# Reading a nanobody interface, mutation by mutation

A tryptophan sits in a loop of the target, a bacterial thiamine phosphate synthase/TenI domain-containing protein. Its broad ring offers a surface to pack against and a nitrogen that can donate a hydrogen bond. The binder modelled against it is a nanobody of 121 residues, with binding loops CDR1, CDR2 and CDR3.

Target sequence: MARCYSVFVPNRHPPLPQIWLITDARNDTALERSLARLPRGSGLIYRHYHLPPVERRARFDELARIARRFGHSAILSGTTRQARAWNADGAYGAAEKLAPGPATWRLVTVHSLRELARAHRARADAVMLSPVFPTRSHPGGATLGPLRFHLLAARSAVPVIALGGMTRHRARHLPTQNWAAIQAFAS

Starting nanobody: EVQLVESGGGLVQPGGSLRLSCAASGFTFSDYFMSWVRQAPGKGLEWIGKIWQGGSANYNPSLKSLVTISRDNSKNTLYLQMNSLRAEDTATYYCATQSGLRPGLEGLAYWGQGTTVTVSS

This is the structural model for those sequences.
């Protein structure tokens, strides 16, 4: 019997979704349309901190079902235990929030070398480096910029996702395959 | 050139243990989920489990107590530890890359040639 051999090279089958849609109240009314327009195999990071607990769970269930119909992964901003209980594909948050709990794919937020080291100790499977560029959410706040982004990314033992002021154009000019945004996908 | 080479198969008695290895080359191993699957003679593929970049693993519930998946990113090597083997564990065992975050057989992309494990008295 002939053995199955993949003819695909790794960059045609990237290890992670390359484009990530992050949710909150600002984009809630556009989320279903955005999920339908994203390239298949993208990622959803569900935050929706603005909702009370019951409604927050119900909206997650709804968006995750839609995301999966289009081949997207659905990641919960919450603990690893919550992500398992809600049948999410992973958990998103700070290292100390994600370090404990059951085996779950861990996307850890990182803003500095110190936080990168903490993410590694927490067994992060990927890190989100932010903010790379100025954002409307935090005008005038400090950013990494391309140089510090590169230096942090070079130190990461796991895949890196860029966040903060990201657009498709800016993503092409960073040496990263993976990026996330809240509002860039509406146009 | 992407290569995955499984080793460590062979004949083992019921109740025994065996550790399989998968040597990876031609890609950045630490960036990828890795999976083990097996195929018993005359049967379909059975997903054993996956291991994420940070070293946590998710398992087929029916095999969870019998197997442990680990990886050494510095050696580009994936491992499968199997314990309390039975005749039904006789199969060809494959390592694979897996794209996406979904469990099971979905997203298996690049495969090795396999190593055969035979459990027999």
């Amino acid at each position: 019997m002939a053995r199955c051999y993949s003819v695909f090279v790794p960059n045609r089958h990237p290890p992670l979704p390359q484009i990530w849609l992050i949710t909150d109240a600002r984009n809630d009314t556009a989320l279903e349309r955005s999920l339908a327009r994203l390239p298949r195999g993208s990622g959803l990071i569900y935050r929706h901190y603005h909702l009370p607990p019951v409604e927050r769970r119900a909206r997650f269930d709804e968006l995750a079902r839609i995301a999966r119909r289009f081949g997207h992964s659905a990641i919960l901003s919450g603990t690893t235990r919550q992500a398992r209980a809600w049948n999410a594909d992973g958990a998103y948050g700070a290292a100390e929030k994600l370090a404990p709990g059951p085996a779950t794919w861990r996307l850890v937020t990182v803003h500095s070398l110190r936080e990168l080291a903490r993410a590694h100790r927490a067994r992060a499977d990927a890190v989100m480096l932010s903010p790379v560029f100025p954002t409307r959410s935090h005008p005038g706040g400090a950013t990494l910029g391309p140089l510090r982004f590169h230096l942090l990314a070079a130190r990461s033992a796991v895949p890196v996702i860029a966040l903060g002021g990201m657009t498709r154009h800016r993503a092409r000019h960073l040496p990263t395959q993976n990026w996330a945004a809240i509002q860039a996908f509406a146009s | 050139e992407v290569q995955l080479v499984e080793s460590g198969g062979g004949l083992v008695q019921p109740g025994g243990s065996l550790r399989l290895s998968c040597a990876a080359s031609g890609f950045t191993f630490s960036d990828y989920f890795m999976s083990w699957v097996r195929q018993a003679p005359g049967k379909g593929l059975e997903w054993i489990g996956k291991i994420w970049q940070g070293g946590s693993a998710n398992y087929n519930p029916s095999l969870k107590s019998l197997v442990t998946i680990s990886r050494d990113n510095s050696k580009n090597t994936l491992y499968l530890q199997m314990n309390s083997l039975r005749a039904e564990d006789t199969a060809t065992y494959y390592c694979a890359t897996q794209s996406g975050l979904r469990p099971g057989l979905e997203g298996l992309a690049y495969w090795g040639q396999g190593t055969t494990v035979t459990v027999s008295s």

Every verdict on binding here, like every structure, comes from computation and not from measurement. Residues are numbered sequentially along each chain, without an antibody scheme. All mutations are in the binder, and each trial builds on the running best, initially the starting nanobody.

## CDR2 and CDR1

Q: In which direction does p.Gly54Asp, in CDR2, shift affinity for the target?

A: Downward; predicted affinity drops sharply. The backbone of binder Gly54 hydrogen-bonds to target Asp125, whereas the variant has no reliable bound pose. A likely reason is that aspartate adds bulk to a close fit and brings two negative charges together. The start remains the running best.

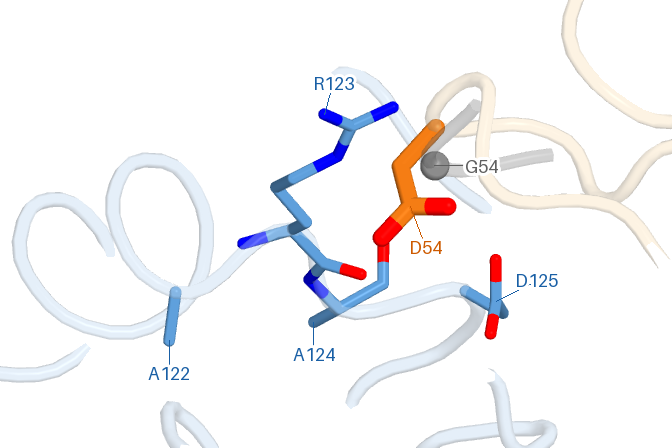
Mutation p.Gly54Asp is laid onto the earlier pose near target Arg123, Ala124 and Asp125, with the old residue gray, the new one orange and the target's residues blue. Each close-up shows one of several predicted models, with close polar atoms joined by dashes; only those that persist from model to model count as bonds in the text.

Q: Would p.Tyr32Lys in CDR1, with p.Ser99Gly in CDR3, be a step backward?

A: Yes, predicted binding worsens greatly, and neither is kept. Binder Tyr32 rests against target Pro15, while binder Ser99 grazes target His13 and Pro14. The variant cannot be placed with confidence. Aromatic rings pack well on proline, so losing one may matter, though glycine could also loosen CDR3.

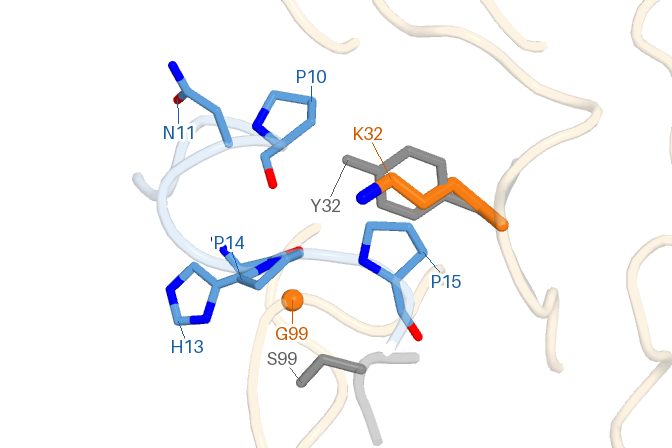
Mutations p.Tyr32Lys and p.Ser99Gly are overlaid on the earlier pose beside target His13, Pro14 and Pro15.

Q: Do p.Tyr32Trp in CDR1 and p.Asn58Asp in CDR2 render the binder less effective?

A: No, it is predicted to bind more effectively, and this becomes the running best. Binder Trp32 keeps the contact with target Pro15 using a larger ring. Binder Asn58 has no steady partner, but Asp58 forms a salt bridge with target Arg84. Binder Ala109 stops packing against target His13. Either mutation could plausibly supply the gain.

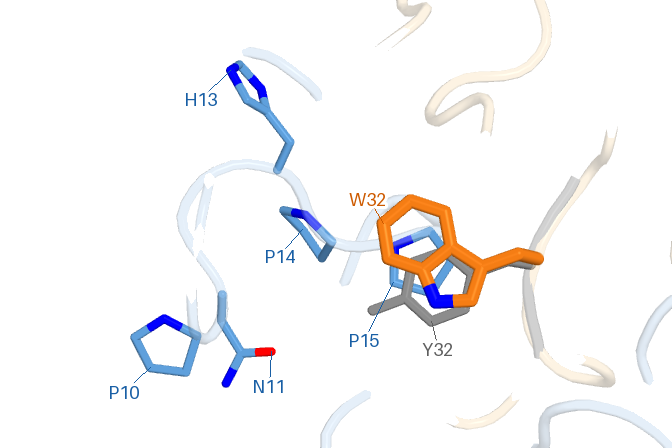
Mutation p.Tyr32Trp is shown with target His13, Pro14 and Pro15.

## CDR3 and the target's prolines

Q: Should p.Gly100Leu with p.Arg102Trp, both in CDR3, be considered a gain-of-binding variant?

A: No, it loses much of its predicted binding and is set aside. Binder Gly100 makes a backbone-to-backbone hydrogen bond with target Pro15, and binder Arg102 lies against the like-charged target Arg68. The variant finds no dependable pose. Any relief of that repulsion may be outweighed by the two bulky replacements.

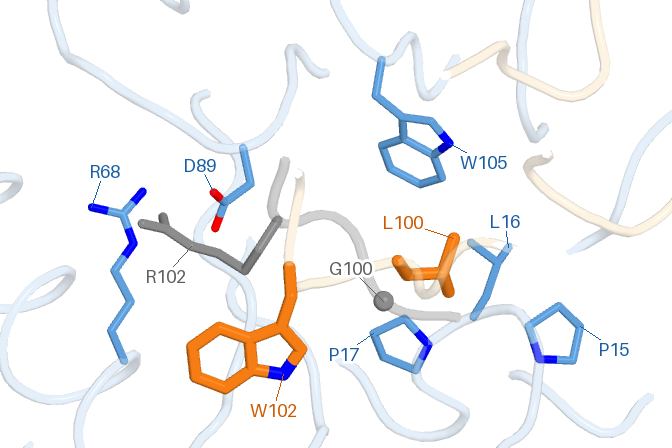
Mutations p.Gly100Leu and p.Arg102Trp are laid onto the earlier pose near target Pro15, Arg68 and Trp105.

Q: Which way does p.Asp31Trp, in CDR1, move affinity?

A: Neither way; predicted affinity is about the same, so the running best keeps Asp31. Both side chains lean on target Pro159, and binder Tyr110 loses a contact with target Cys4. The position appears to tolerate very different chemistry.

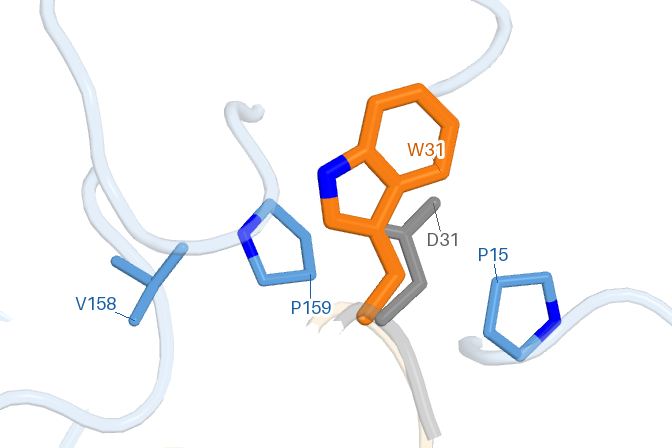
Mutation p.Asp31Trp appears beside target Pro15, Val158 and Pro159.

Q: Would p.Pro103Asn, in CDR3, set this binder back?

A: No, it is a predicted step forward and joins the running best. Neither residue touches the target steadily. Elsewhere, binder Ser99 gains a hydrogen bond to the backbone of target Pro14, while binder Tyr110 leaves target Cys4. Proline restricts backbone shape, so replacing it may let CDR3 settle more favorably.

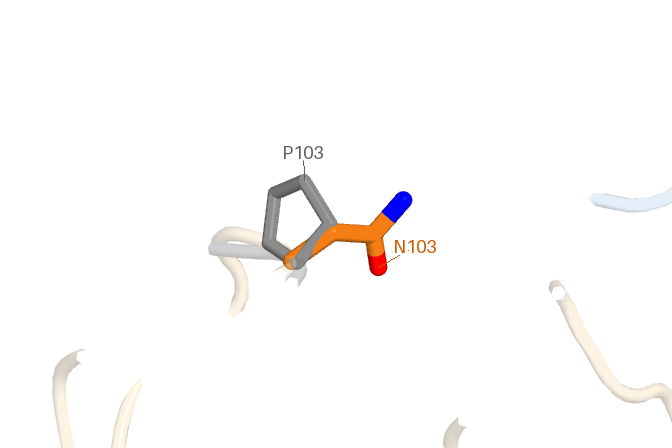
Mutation p.Pro103Asn is shown with no target residue close enough to draw.

## Around target Arg123, Pro159 and Arg68

Q: Does p.Gly55Met, in CDR2, make the binder less effective?

A: Yes, far less effective in the prediction, so glycine stays. The backbone of binder Gly55 hydrogen-bonds to target Arg123, and with methionine no trustworthy pose emerges. As at its neighbor Gly54, the loop may need glycine's small size or backbone freedom.

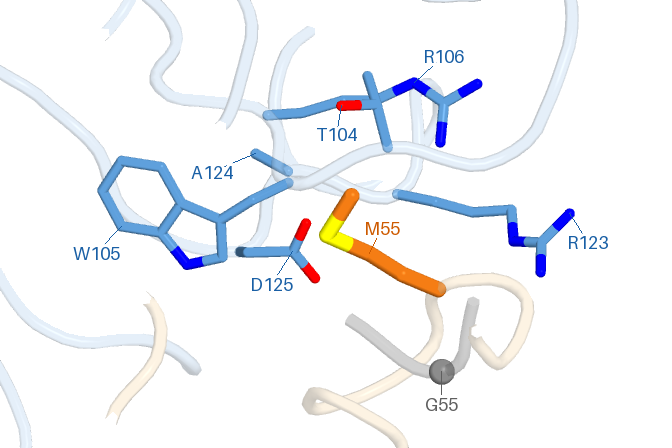
Mutation p.Gly55Met is overlaid on the earlier pose near target Arg106, Arg123 and Asp125.

Q: Does p.Asp31Trp in CDR1, paired with p.Ala109Ser in CDR3, count as a gain-of-binding variant?

A: Yes, it gains predicted binding, and both mutations enter the running best. Binder Trp31 meets target Pro159 as aspartate does, while Ser109 gives up alanine's faint touch on target His13. The pose shifts: binder Ser30 hydrogen-bonds to the backbone of target Ala157, binder Leu101 reaches target Pro17, and binder Ser99 stops packing against target His13. Although p.Asp31Trp alone is neutral, that trial lacks binder Asn103, so the gain cannot be assigned to either mutation.

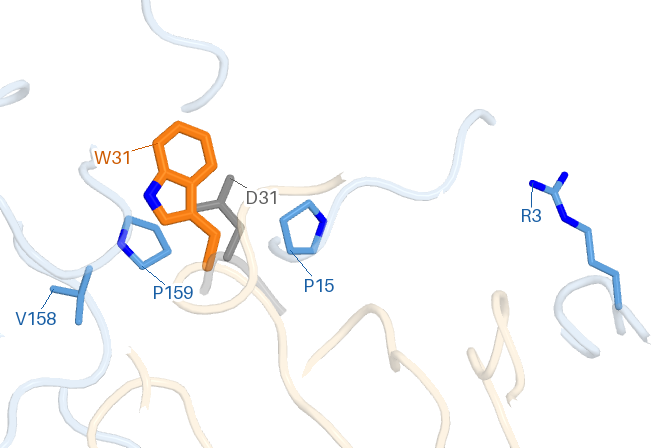
Mutation p.Asp31Trp is shown with target Arg3, Pro15, Val158 and Pro159.

Q: In which direction do p.Arg102Gly and p.Glu106Arg, both in CDR3, shift affinity?

A: Downward; expected affinity falls steeply, and the running best stands. Binder Arg102 only brushes target Arg68, as binder Glu106 does target Phe8, yet the variant has no convincing pose. Such slight contacts do not explain the loss.

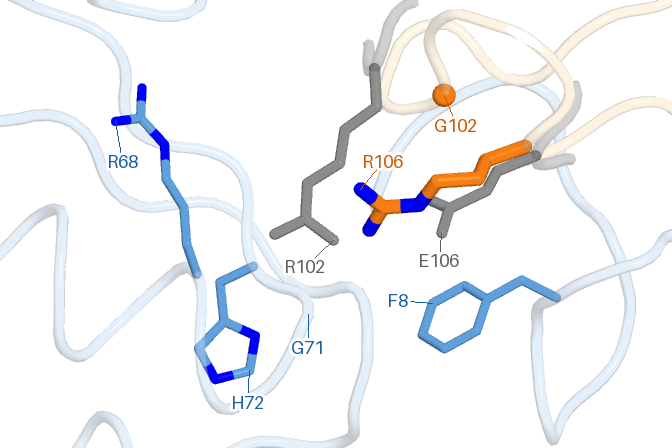
Mutations p.Arg102Gly and p.Glu106Arg are laid onto the earlier pose near target Phe8, Arg68 and His72.

## Around target Pro15 and Asp125

Q: Would p.Trp32Arg, in CDR1, be a step backward?

A: Yes, modelled binding is far worse, so tryptophan stays. Binder Trp32 covers target Pro14 and Pro15, but arginine reaches only Pro15. The pose moves, breaking the hydrogen bonds from binder Ser30 and Ser99 and parting binder Gln53 from target Pro159. A flexible, charged chain seems a poor substitute for a flat ring here, which also fits the trial containing p.Tyr32Lys.

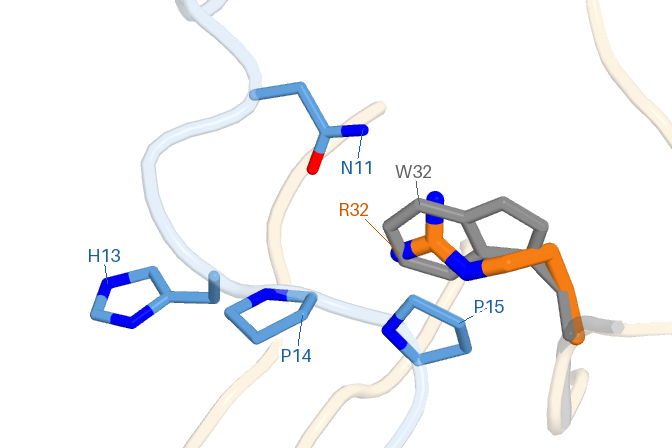
Mutation p.Trp32Arg appears beside target His13, Pro14 and Pro15.

Q: Do p.Ser30Tyr in CDR1 and p.Gln53Asn in CDR2 leave the binder less effective?

A: Yes, it is predicted to be much less effective, and both are dropped. Binder Tyr30 packs against target Ala157 in place of serine's hydrogen bond. Binder Gln53 hydrogen-bonds to target Trp105 and, through its own backbone, to target Asp125, while packing against Asp125 and Pro159. Asparagine keeps only Asp125 as a partner, bonding to that residue's backbone. In the shifted pose, binder Ser99 loses its bond to target Pro14, and binder Leu101 trades target Pro17 for Ile75. The shorter amide may lack reach, though the tyrosine could share the blame.

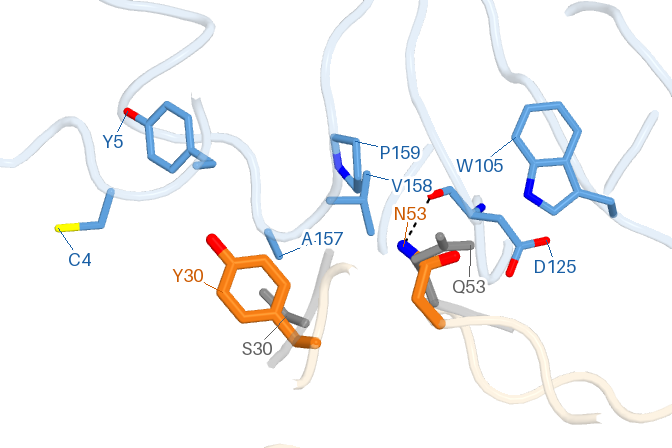
Mutations p.Ser30Tyr and p.Gln53Asn are shown with target Trp105, Asp125, Ala157 and Pro159.

Q: Is p.Gln53Tyr in CDR2, with p.Arg102Gly in CDR3, a gain-of-binding variant?

A: No, it loses predicted binding heavily and is not kept. Binder Gln53 links target Trp105, Asp125 and Pro159, while binder Arg102 skims target Arg68. The variant cannot be placed reliably. Tyrosine may be too large for glutamine's niche, but every variant replacing Arg102 also fares badly, so the cause stays open.

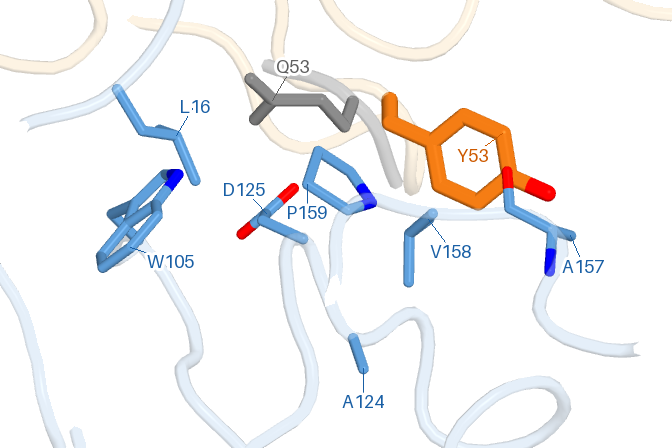
Mutation p.Gln53Tyr is overlaid on the earlier pose among target Trp105, Asp125 and Pro159.

## CDR3 between target Asp89 and Phe8

Q: Which way do p.Gly54Tyr in CDR2 and p.Leu101Arg in CDR3 move affinity?

A: Downward; computed affinity drops a long way, leaving the running best unchanged. Binder Gly54 bonds to target Asp125, and binder Leu101 nestles among target Pro17, Ser73, Asp89 and Trp105. No credible pose remains for the variant. Arginine might in principle pair with Asp89, but it may fit poorly in leucine's place, and tyrosine may crowd CDR2.

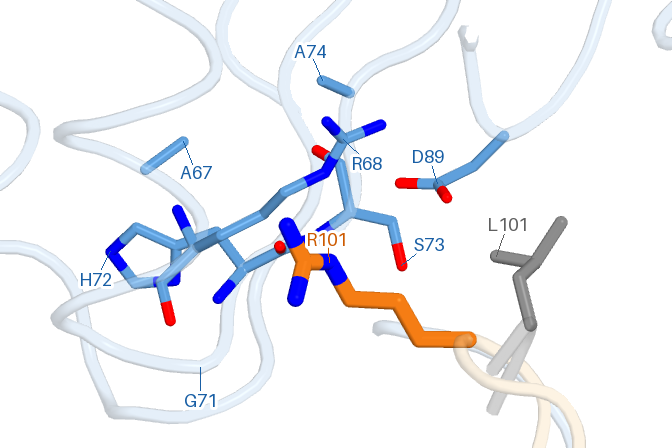
Mutation p.Leu101Arg is laid onto the earlier pose near target Arg68, Ser73 and Asp89.

Q: Would p.Ser99Arg and p.Tyr110Trp, both in CDR3, be a step backward?

A: Yes, a large one for predicted binding, so neither is kept. Binder Ser99 bonds to the backbone of target Pro14, whereas arginine merely grazes target Phe8 and Pro15. Binder Trp110 reaches target Cys4, where tyrosine has no steady contact. The pose shifts, bringing binder Ser56 against target Ala103 but costing binder Ser30 its hydrogen bond and binder Leu101 its contact with target Pro17. The new packing apparently fails to repay these losses.

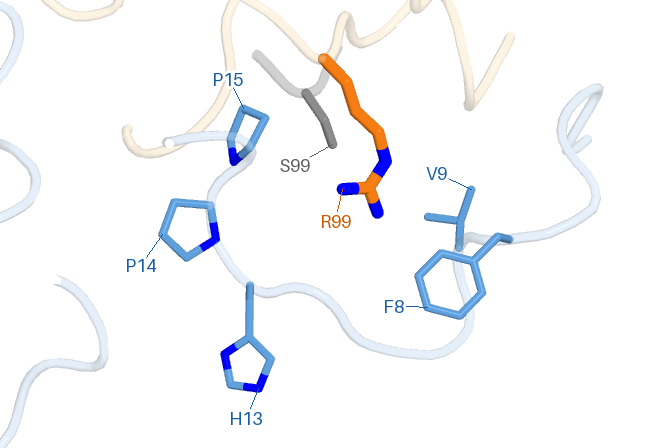
Mutation p.Ser99Arg appears with target Phe8, Pro14 and Pro15.

Q: Do p.Leu101Tyr and p.Gly107Leu, both in CDR3, render the binder less effective?

A: Yes, predicted binding is far weaker, and the running best holds. Binder Leu101 sits against target Pro17 and Trp105, and binder Gly107 lightly touches target Phe8. With both enlarged, the pose becomes uncertain. Crowding at either position could be responsible.

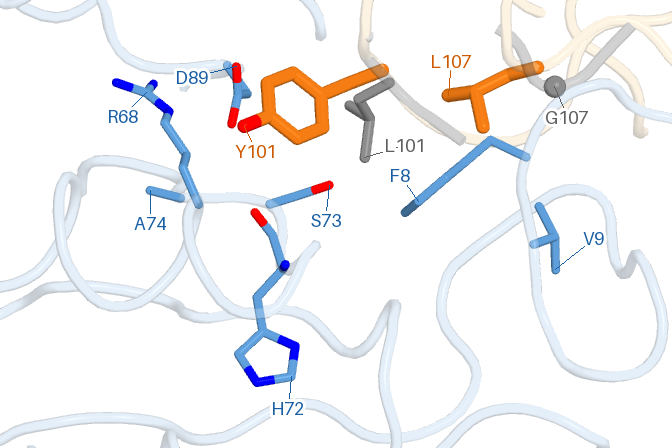
Mutations p.Leu101Tyr and p.Gly107Leu are overlaid on the earlier pose near target Phe8, Ser73 and Asp89.

Q: Should p.Leu101Asp with p.Leu105Arg, both in CDR3, be considered a gain-of-binding variant?

A: No, it suffers a large predicted loss and is set aside. Binder Leu105 has no lasting target contact, while Leu101 packs beside target Asp89. The variant has no dependable pose. Aspartate removes nonpolar surface and may repel Asp89, though the arginine could also disturb the loop.

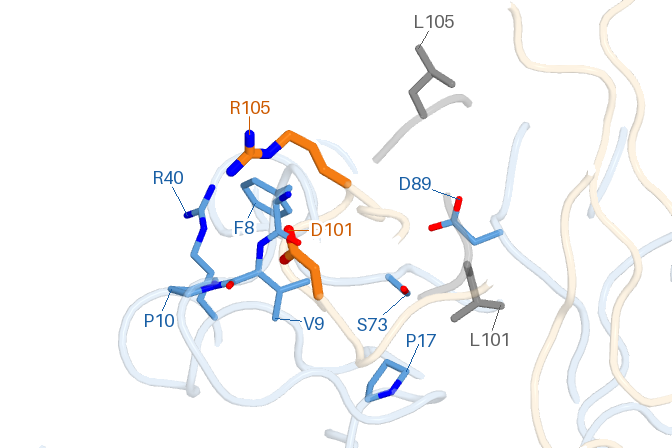
Mutations p.Leu101Asp and p.Leu105Arg are laid onto the earlier pose near target Phe8, Pro17, Ser73 and Asp89.

## The whole interface

The overall best carries p.Asp31Trp, p.Tyr32Trp, p.Asn58Asp, p.Pro103Asn and p.Ala109Ser. Its predicted binding is far better than that of the start, and its interface is modelled with confidence.

Final nanobody: EVQLVESGGGLVQPGGSLRLSCAASGFTFSWWFMSWVRQAPGKGLEWIGKIWQGGSADYNPSLKSLVTISRDNSKNTLYLQMNSLRAEDTATYYCATQSGLRNGLEGLSYWGQGTTVTVSS

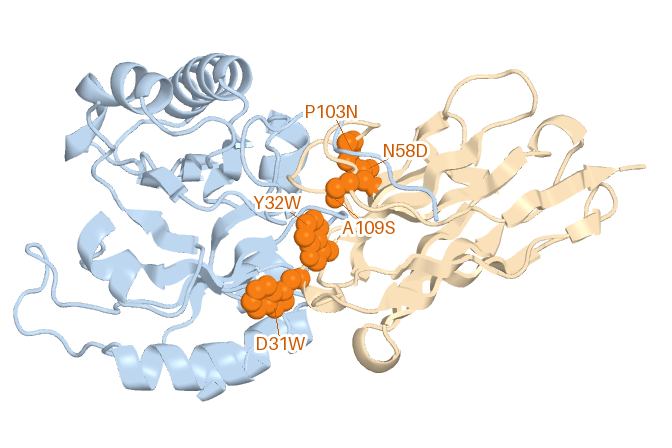
The final complex shows the target in pale blue and the binder in pale orange, with side chains that differ from the start as orange spheres.

The predictions favor aromatic rings against this target's prolines, most clearly binder Trp32 on target Pro14 and Pro15. Binder position 31, on target Pro159, accepts either tryptophan or aspartate. Binder Phe33 and Trp52 pack against target Trp105, although no trial varies them.

In CDR2, the favored binder has glutamine at 53 reaching target Trp105 and Asp125, glycines at 54 and 55, Ser56 bonding to target Arg106, and an acidic residue at 58 facing target Arg84. Elsewhere, the small binder residues Ser30, Ser99 and Gly100 hydrogen-bond to the target's backbone, and binder Leu101 supplies medium-sized nonpolar packing. At binder position 103, asparagine is preferred to proline.

The predictions argue most directly against arginine at binder position 32, aspartate at 54 and methionine at 55. They also discourage replacing binder Gln53, Leu101 or Arg102, or enlarging the small residues that bond to the target's backbone, though that evidence comes only from paired mutations.